User: What chemical problem does this site pose?

Expert: The target, a carrier domain-containing protein from Verrucomicrobiota, presents greasy helical side chains bordered by charges and loops. A binder must cover the former while accommodating the polar groups. All structures and binding effects here are computed, and none is measured.

User: The target sequence is: MEKETSVDILRTMLAENVMLKIDVSTISEETPLFGAEGLGLDSLDALQIIIAVEKKYGISIGDATTARDALQSLGVLRDWINARLGVA

The starting nanobody, numbered sequentially, is: QVQLVESGGGSVQAGGSLRLSCAASGSTISFFALGWYRQAPGKQRELVAAIFSDGRTIYADFVKGRFTISRDNAKNTVYLQMNSLKPEDTAVYYCKAFSVEYWGDFDFSVYWGQGTQVTVSS

Backbone model:
Amino acid sequence: MEKETSVDILRTMLAENVMLKIDVSTISEETPLFGAEGLGLDSLDALQIIIAVEKKYGISIGDATTARDALQSLGVLRDWINARLGVA
Amino acid sequence: QVQLVESGGGSVQAGGSLRLSCAASGSTISFFALGWYRQAPGKQRELVAAIFSDGRTIYADFVKGRFTISRDNAKNTVYLQMNSLKPEDTAVYYCKAFSVEYWGDFDFSVYWGQGTQVTVSS
């Protein structure tokens, strides 16, 4: 499959699905998505991101451990999605 | 622990309708995000529709207005009304509930039903 995601695509997805007070273009791929050291997203934001990913890529995040691991940062999320899309 | 039990699946001719139900027990679903997913043989499980705790809904592009997700928090139940069914809608349909809590770290909870078969014949 030729299709894959990027951190820039995920920045756009964040802006469309979560109310952020900052310009998404400034978010480092390593910035934690949650918690005091990161973007400060709340529980509803986390669920919105998960569903937006599932909708956009036609995949599912099937358990709590996977959700926690995949949502650490935009970089981690990109790599997780690309692995599911079959992009090596 | 939350248990989810789907019902309402079955066989129908193309153009027909089915209504899936997913009854939850063990905890109230009022603060959960709820979704319907499907898996056809040899394919990955994919989102069909989701409904958030505030009532907002999201649908996969292939739904194209044919399906409607709704929730009844008083009955602890989520529904999927499926109209204008096509043979490509044939799959096992799963209900999913998930939520997030903080304890200094994100604590996700994900629960799945056992699935209900939907078969659409031409």

Would tyrosine in place of the binder's Phe98, with isoleucine in place of Phe106, be a step backward?

Expert: Yes, predicted binding worsens, so the start remains the baseline. In CDR3, Tyr98 keeps the target's Leu47 and Ile50 and adds Ile51, though its hydroxyl may suit that greasy patch poorly. Ile106 trades packing on the target's Asp42 for a backbone hydrogen bond to Arg68.

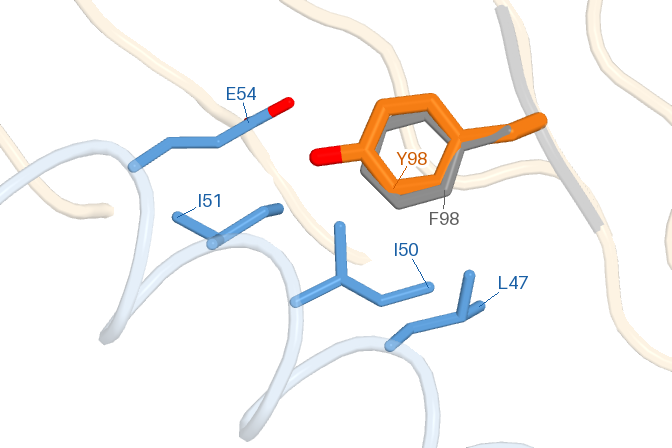
Tyrosine in place of Phe98 near the target's Leu47, Ile50 and Ile51, with the old side chain gray, the new orange and the target blue. Only one of the repeated predictions is pictured each time, with dashes for its possible hydrogen bonds; the text follows the consensus of the predictions, so the two can differ.

User: Should I expect alanine in place of both Tyr102 and Val110 to boost binding?

Expert: No, expect a steep decline. Tyr102 only grazes the target's Ser43, while shortening Val110 gives up the target's Ala64. Lost nonpolar coverage may contribute.

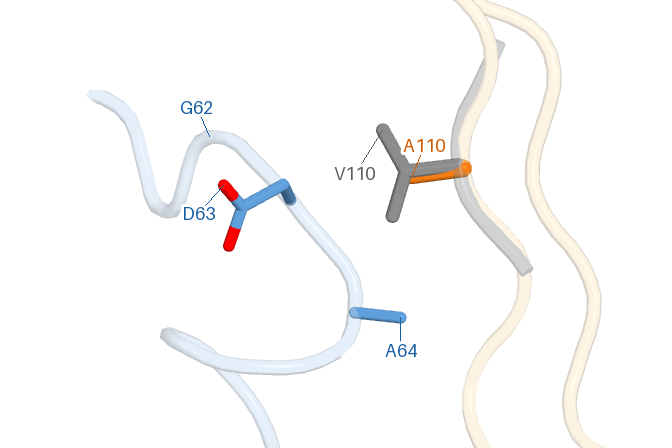
Alanine in place of Val110, beside the target's Asp63 and Ala64.

User: What happens to affinity with tryptophan in place of Phe98 and asparagine in place of Tyr102?

Expert: Predicted affinity falls. The bigger ring gains no partners, and although Asn102's backbone bonds to the target's Ser43, the binder's Val100 loses the target's Leu47. Crowding is a possible cause.

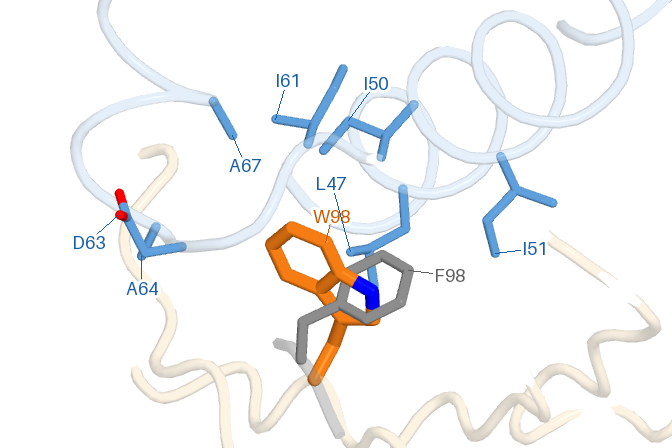
Tryptophan in place of Phe98, near the target's Leu47, Ile50 and Ile51.

User: Your verdict on aspartate in place of both Phe98 and Tyr102, plus isoleucine in place of Phe106?

Expert: A predicted hindrance. Asp98 loses the target's Ile50 and sets a charge against its Leu47, probably shedding water at a cost. Asp102 merely brushes the target, and Ile106 retains only Phe34 there.

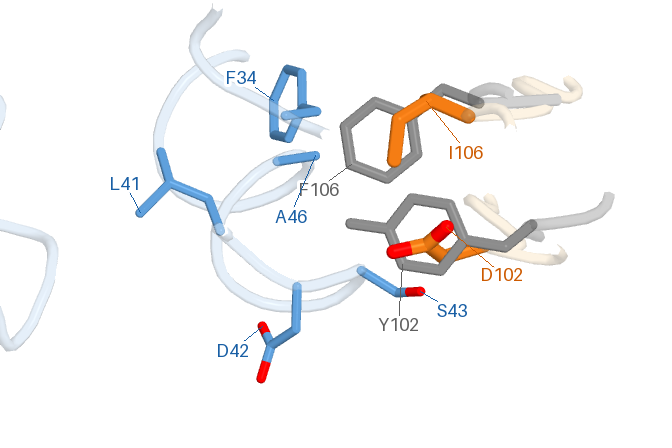
Isoleucine in place of Phe106 and aspartate in place of Tyr102, near the target's Phe34, Asp42 and Ser43.

User: With asparagine in place of Asp54, valine in place of Ile58 and aspartate in place of Gly104, is binding tightened or loosened?

Expert: Tightened, by the prediction, and this becomes the baseline. In CDR2, Asn54 settles against the target's Leu44, perhaps more easily without a charge, and Val58 preserves contact with its Ile51 and Lys55. The binder's Arg56 gains hydrogen bonds to the target's Asn17 and Gln48. Asp104 has no lasting contact.

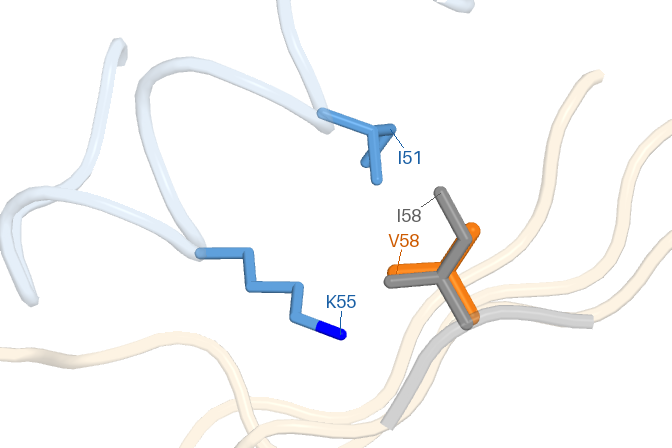
Valine in place of Ile58, beside the target's Ile51 and Lys55.

User: Would ordering leucine in place of Phe106, phenylalanine in place of Ser109 and arginine in place of Val110 give me a better binder?

Expert: No, a much worse one is predicted. Phe109 gains packing, but Leu106 leaves the target's Phe34 and Arg110 its Asp63. The binder shifts, breaking the salt bridge from its Lys96 to the target's Glu54.

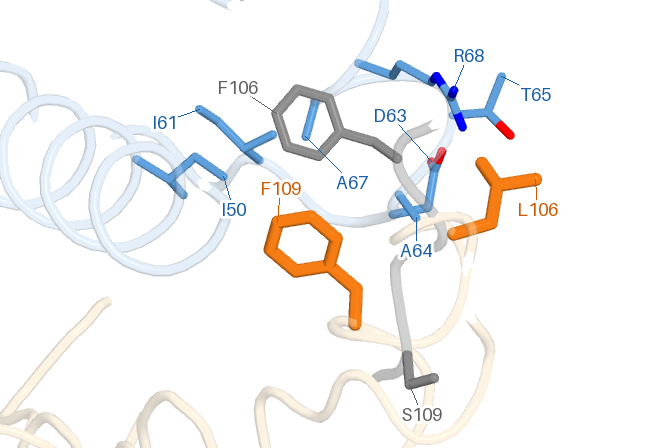
Leucine in place of Phe106 and phenylalanine in place of Ser109, old binder overlaid on the new pose, near the target's Asp63, Ala64 and Ala67.

User: Would tryptophan in place of Tyr59, alanine in place of Ser99 and arginine in place of Phe108 set binding back?

Expert: Yes, badly, in the model. Trp59 keeps its backbone bond to the target's Lys55, and Ala99 sacrifices little. Arg108 abandons the target's Ile50, Ala64, Ala67 and Arg68, a largely nonpolar surface that presumably disfavors its charge.

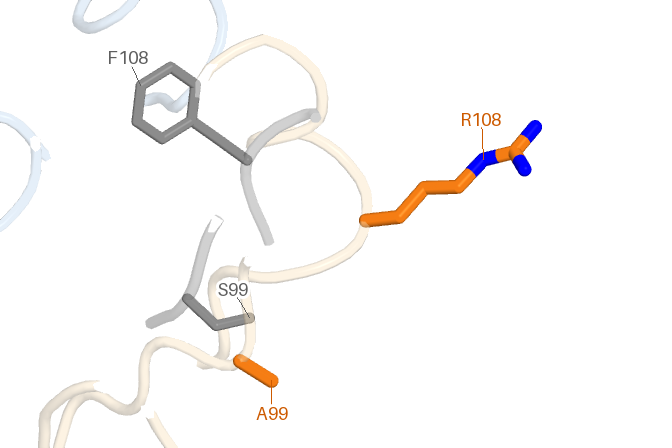
Arginine in place of Phe108 and alanine in place of Ser99, old binder overlaid on the new pose, with no target residue close enough to draw.

User: Is a boost likely from aspartate in place of Ser53, tyrosine in place of Arg56 and tyrosine in place of Phe98?

Expert: No, expect a large decline. Asp53 drifts off the target, Tyr56 forfeits the hydrogen bonds to its Asn17 and Gln48, and Tyr98 swaps its Ile50 for Ile51. The pose moves, breaking salt bridges to the target's Glu54 and Lys55.

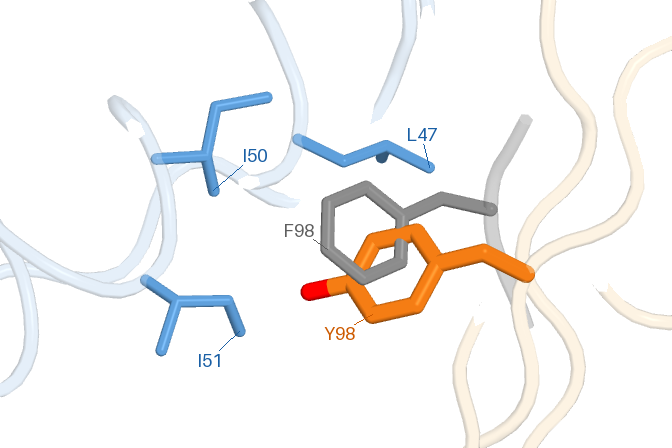
Tyrosine in place of Phe98, near the target's Leu47, Ile50 and Ile51.

User: How does affinity respond to valine in place of both Phe52 and Tyr59, with tyrosine in place of Phe106?

Expert: Predicted affinity falls as the binder repositions. Val52, apparently too short, keeps the target's Leu44 but loses Leu47, Gln48 and Ile51. Val59 drops the bond to the target's Lys55, while Tyr106 adds its Gly35.

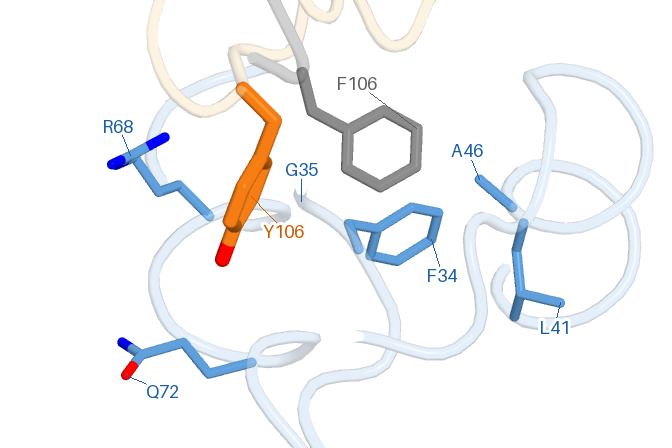
Tyrosine in place of Phe106, near the target's Phe34 and Gly35.

User: Leucine in place of Phe106, histidine in place of Phe108 and glutamine in place of Ser109: help, hindrance or neither?

Expert: A hindrance, by computation. His108, smaller and more polar, holds only the target's Ala64. Leu106 loses the target's Phe34, and Gln109 makes no stable contact.

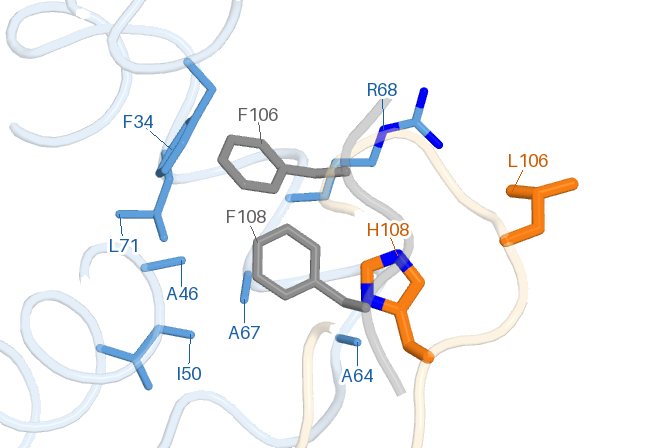
Histidine in place of Phe108 and leucine in place of Phe106, near the target's Phe34, Ile50 and Ala64.

User: Does binding tighten or loosen with valine in place of Ala33 and methionine in place of Phe98?

Expert: It tightens in the model, and both mutations join the baseline. Val33, in CDR1, and Met98 each keep their partners and add the target's Ile51. A larger branched chain and a flexible one may fit this greasy helix more closely, though the binder's Phe52 loses some packing.

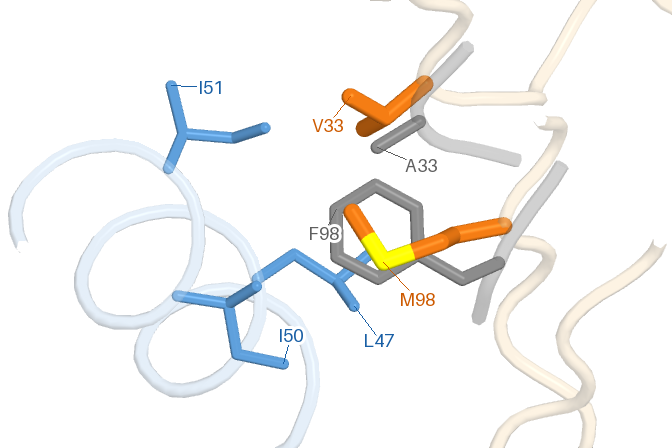
Methionine in place of Phe98 and valine in place of Ala33, near the target's Leu47, Ile50 and Ile51.

User: Would phenylalanine in place of both Tyr59 and Met98, with isoleucine in place of Phe108, give a better binder?

Expert: No, a worse one is expected. Positions 59 and 98 keep their contacts, but Ile108 loses the target's Ile50 and Ala67, suggesting that greasiness without the ring's reach is insufficient.

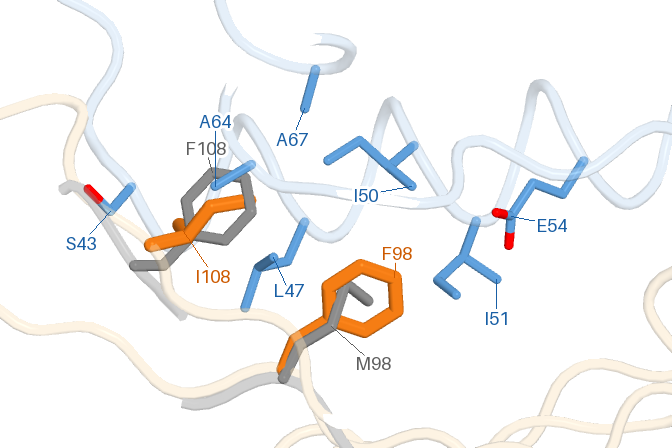
Isoleucine in place of Phe108 and phenylalanine in place of Met98, near the target's Leu47, Ile50 and Ala67.

User: Are leucine in place of Arg56, phenylalanine in place of Met98 and serine in place of Asp107 a step backward?

Expert: Yes, predicted binding worsens sharply. Phe98 loses the target's Ile51, and Ser107 the backbone bond to its Ser43. Leu56 skims the target's Gln48, as arginine does in this baseline. These changes don't fully explain such a drop.

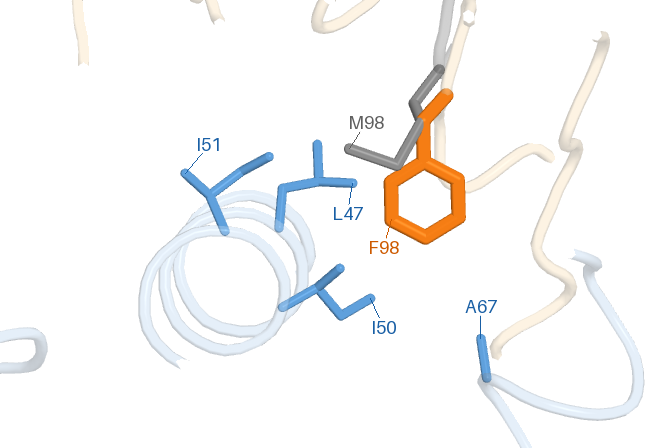
Phenylalanine in place of Met98, near the target's Leu47, Ile50 and Ile51.

User: Should I expect a boost from isoleucine in place of Lys96 and glutamine in place of both Trp103 and Asp105?

Expert: No, expect a decline. Isoleucine cannot reproduce lysine's salt bridge to the target's Glu54 or its hydrogen bond to the Ile61 backbone. The glutamines let go of the target's Leu44 and Ser43, and the pose changes.

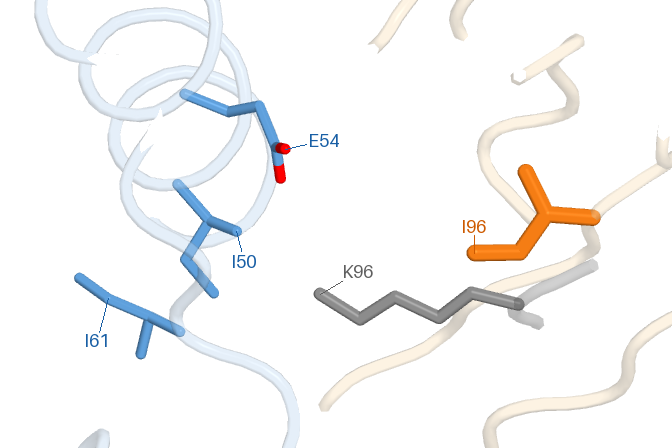
Isoleucine in place of Lys96, near the target's Glu54 and Ile61.

User: What happens to affinity with tryptophan in place of Tyr102, isoleucine in place of Phe106 and proline in place of Val110?

Expert: Predicted affinity plunges, and the binder shifts. Trp102 takes over the target's Phe34, Ala46, Arg68 and Leu71 from position 106, which disengages. Pro110 leaves the target's Asp63 and Ala64, possibly by constraining the loop.

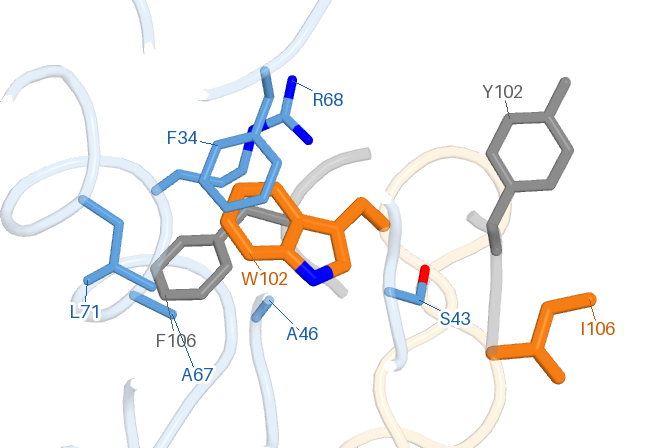
Tryptophan in place of Tyr102 and isoleucine in place of Phe106, old binder overlaid on the new pose, near the target's Phe34, Arg68 and Leu71.

User: Your verdict on aspartate in place of Tyr102, with isoleucine in place of both Trp103 and Phe106?

Expert: A predicted help, and the new baseline. The backbones of Asp102 and Ile103 bond to the target's Ser43. Ile103 packs on the target's Asp42 and Leu44, and Ile106 on its Phe34, Asp42 and Arg68. Smaller residues may let the loop nestle closer. Asp102 and Ile106 also appear in an earlier losing round, so context seems to matter.

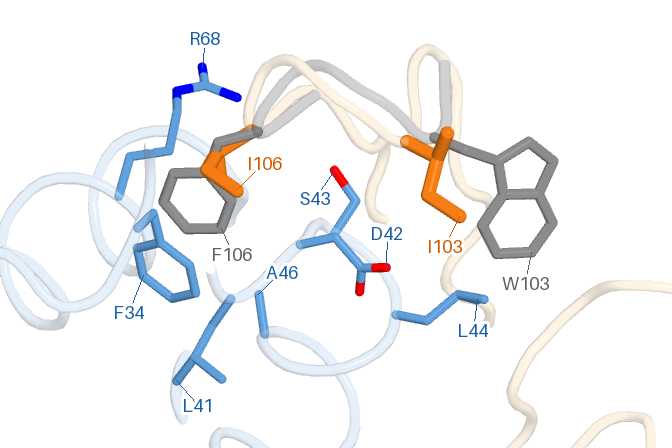
Isoleucine in place of both Phe106 and Trp103, near the target's Phe34, Asp42, Ser43 and Leu44.

User: Tighter or looser with tyrosine in place of Val33, leucine in place of Phe52 and isoleucine in place of Val58?

Expert: Much looser, by the prediction. Tyr33 loses the target's Leu47, and Leu52 only skims its Gln48 and Ile51, while Ile58 keeps valine's partners. Misplaced bulk probably disturbs the fit along this helix.

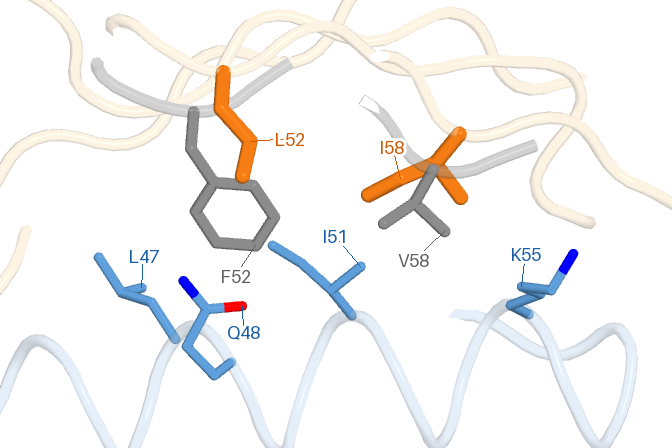
Isoleucine in place of Val58 and leucine in place of Phe52, near the target's Gln48, Ile51 and Lys55.

User: Would aspartate in place of Tyr59, tryptophan in place of Val100 and tyrosine in place of Ile106 improve the binder?

Expert: No, the model rates it worse. Asp59 keeps its backbone bond and Trp100 covers more of the target, but Tyr106 retains only the target's Arg68. The binder's Asp102 and Ile103 lose their bonds to the target's Ser43, perhaps displaced by the added bulk.

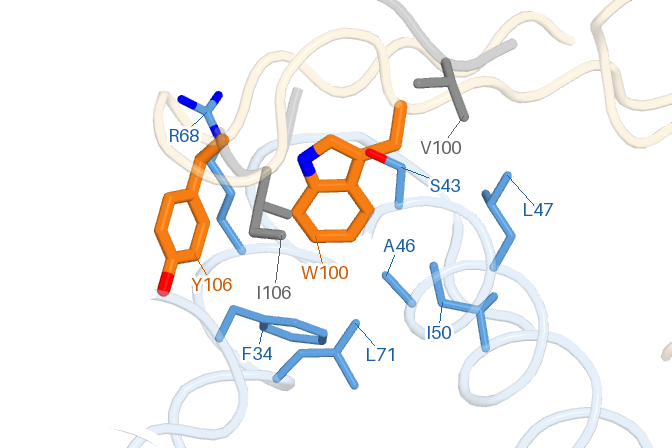
Tryptophan in place of Val100 and tyrosine in place of Ile106, near the target's Ser43, Leu47 and Arg68.

User: Which design comes out best?

Expert: The baseline from round sixteen, which also carries the mutations from rounds five and eleven. It is predicted to bind far better than the start, with a confidently modelled interface.

Its sequence is: QVQLVESGGGSVQAGGSLRLSCAASGSTISFFVLGWYRQAPGKQRELVAAIFSNGRTVYADFVKGRFTISRDNAKNTVYLQMNSLKPEDTAVYYCKAMSVEDIDDIDFSVYWGQGTQVTVSS

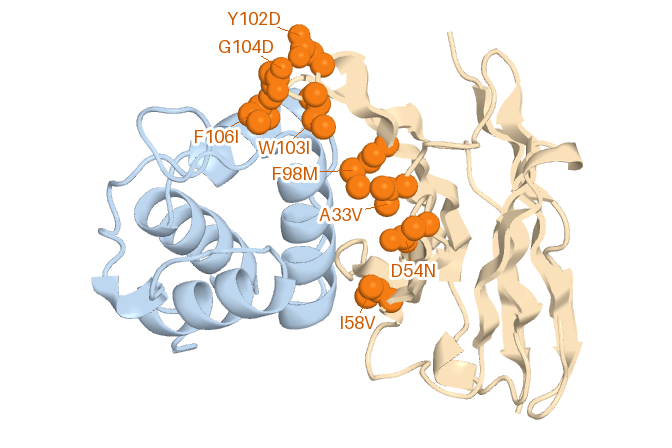
The final complex, target pale blue and binder pale orange, with side chains that differ from the start as orange spheres.

User: What does this target want from a binder?

Expert: The predictions favor fitted nonpolar coverage of the target's Leu47, Ile50 and Ile51, supplied by the binder's Val33, Phe52, Val58, Met98, Val100 and Phe108. Compact Ile103 and Ile106 cover the target around Asp42, and Val110 covers its Asp63 and Ala64.

They also favor polar anchors: the binder's Lys96 and Tyr37 for the target's Glu54, the binder's Asp61 for its Lys55, and CDR3 backbone bonds to its Ser43.

They disfavor charge at binder positions 98 and 108, losing phenylalanine at 52 or 108, replacing Lys96 or Val110, and bulky rings at 33 or 100. Every mutation comes with others, so these individual preferences remain inferences.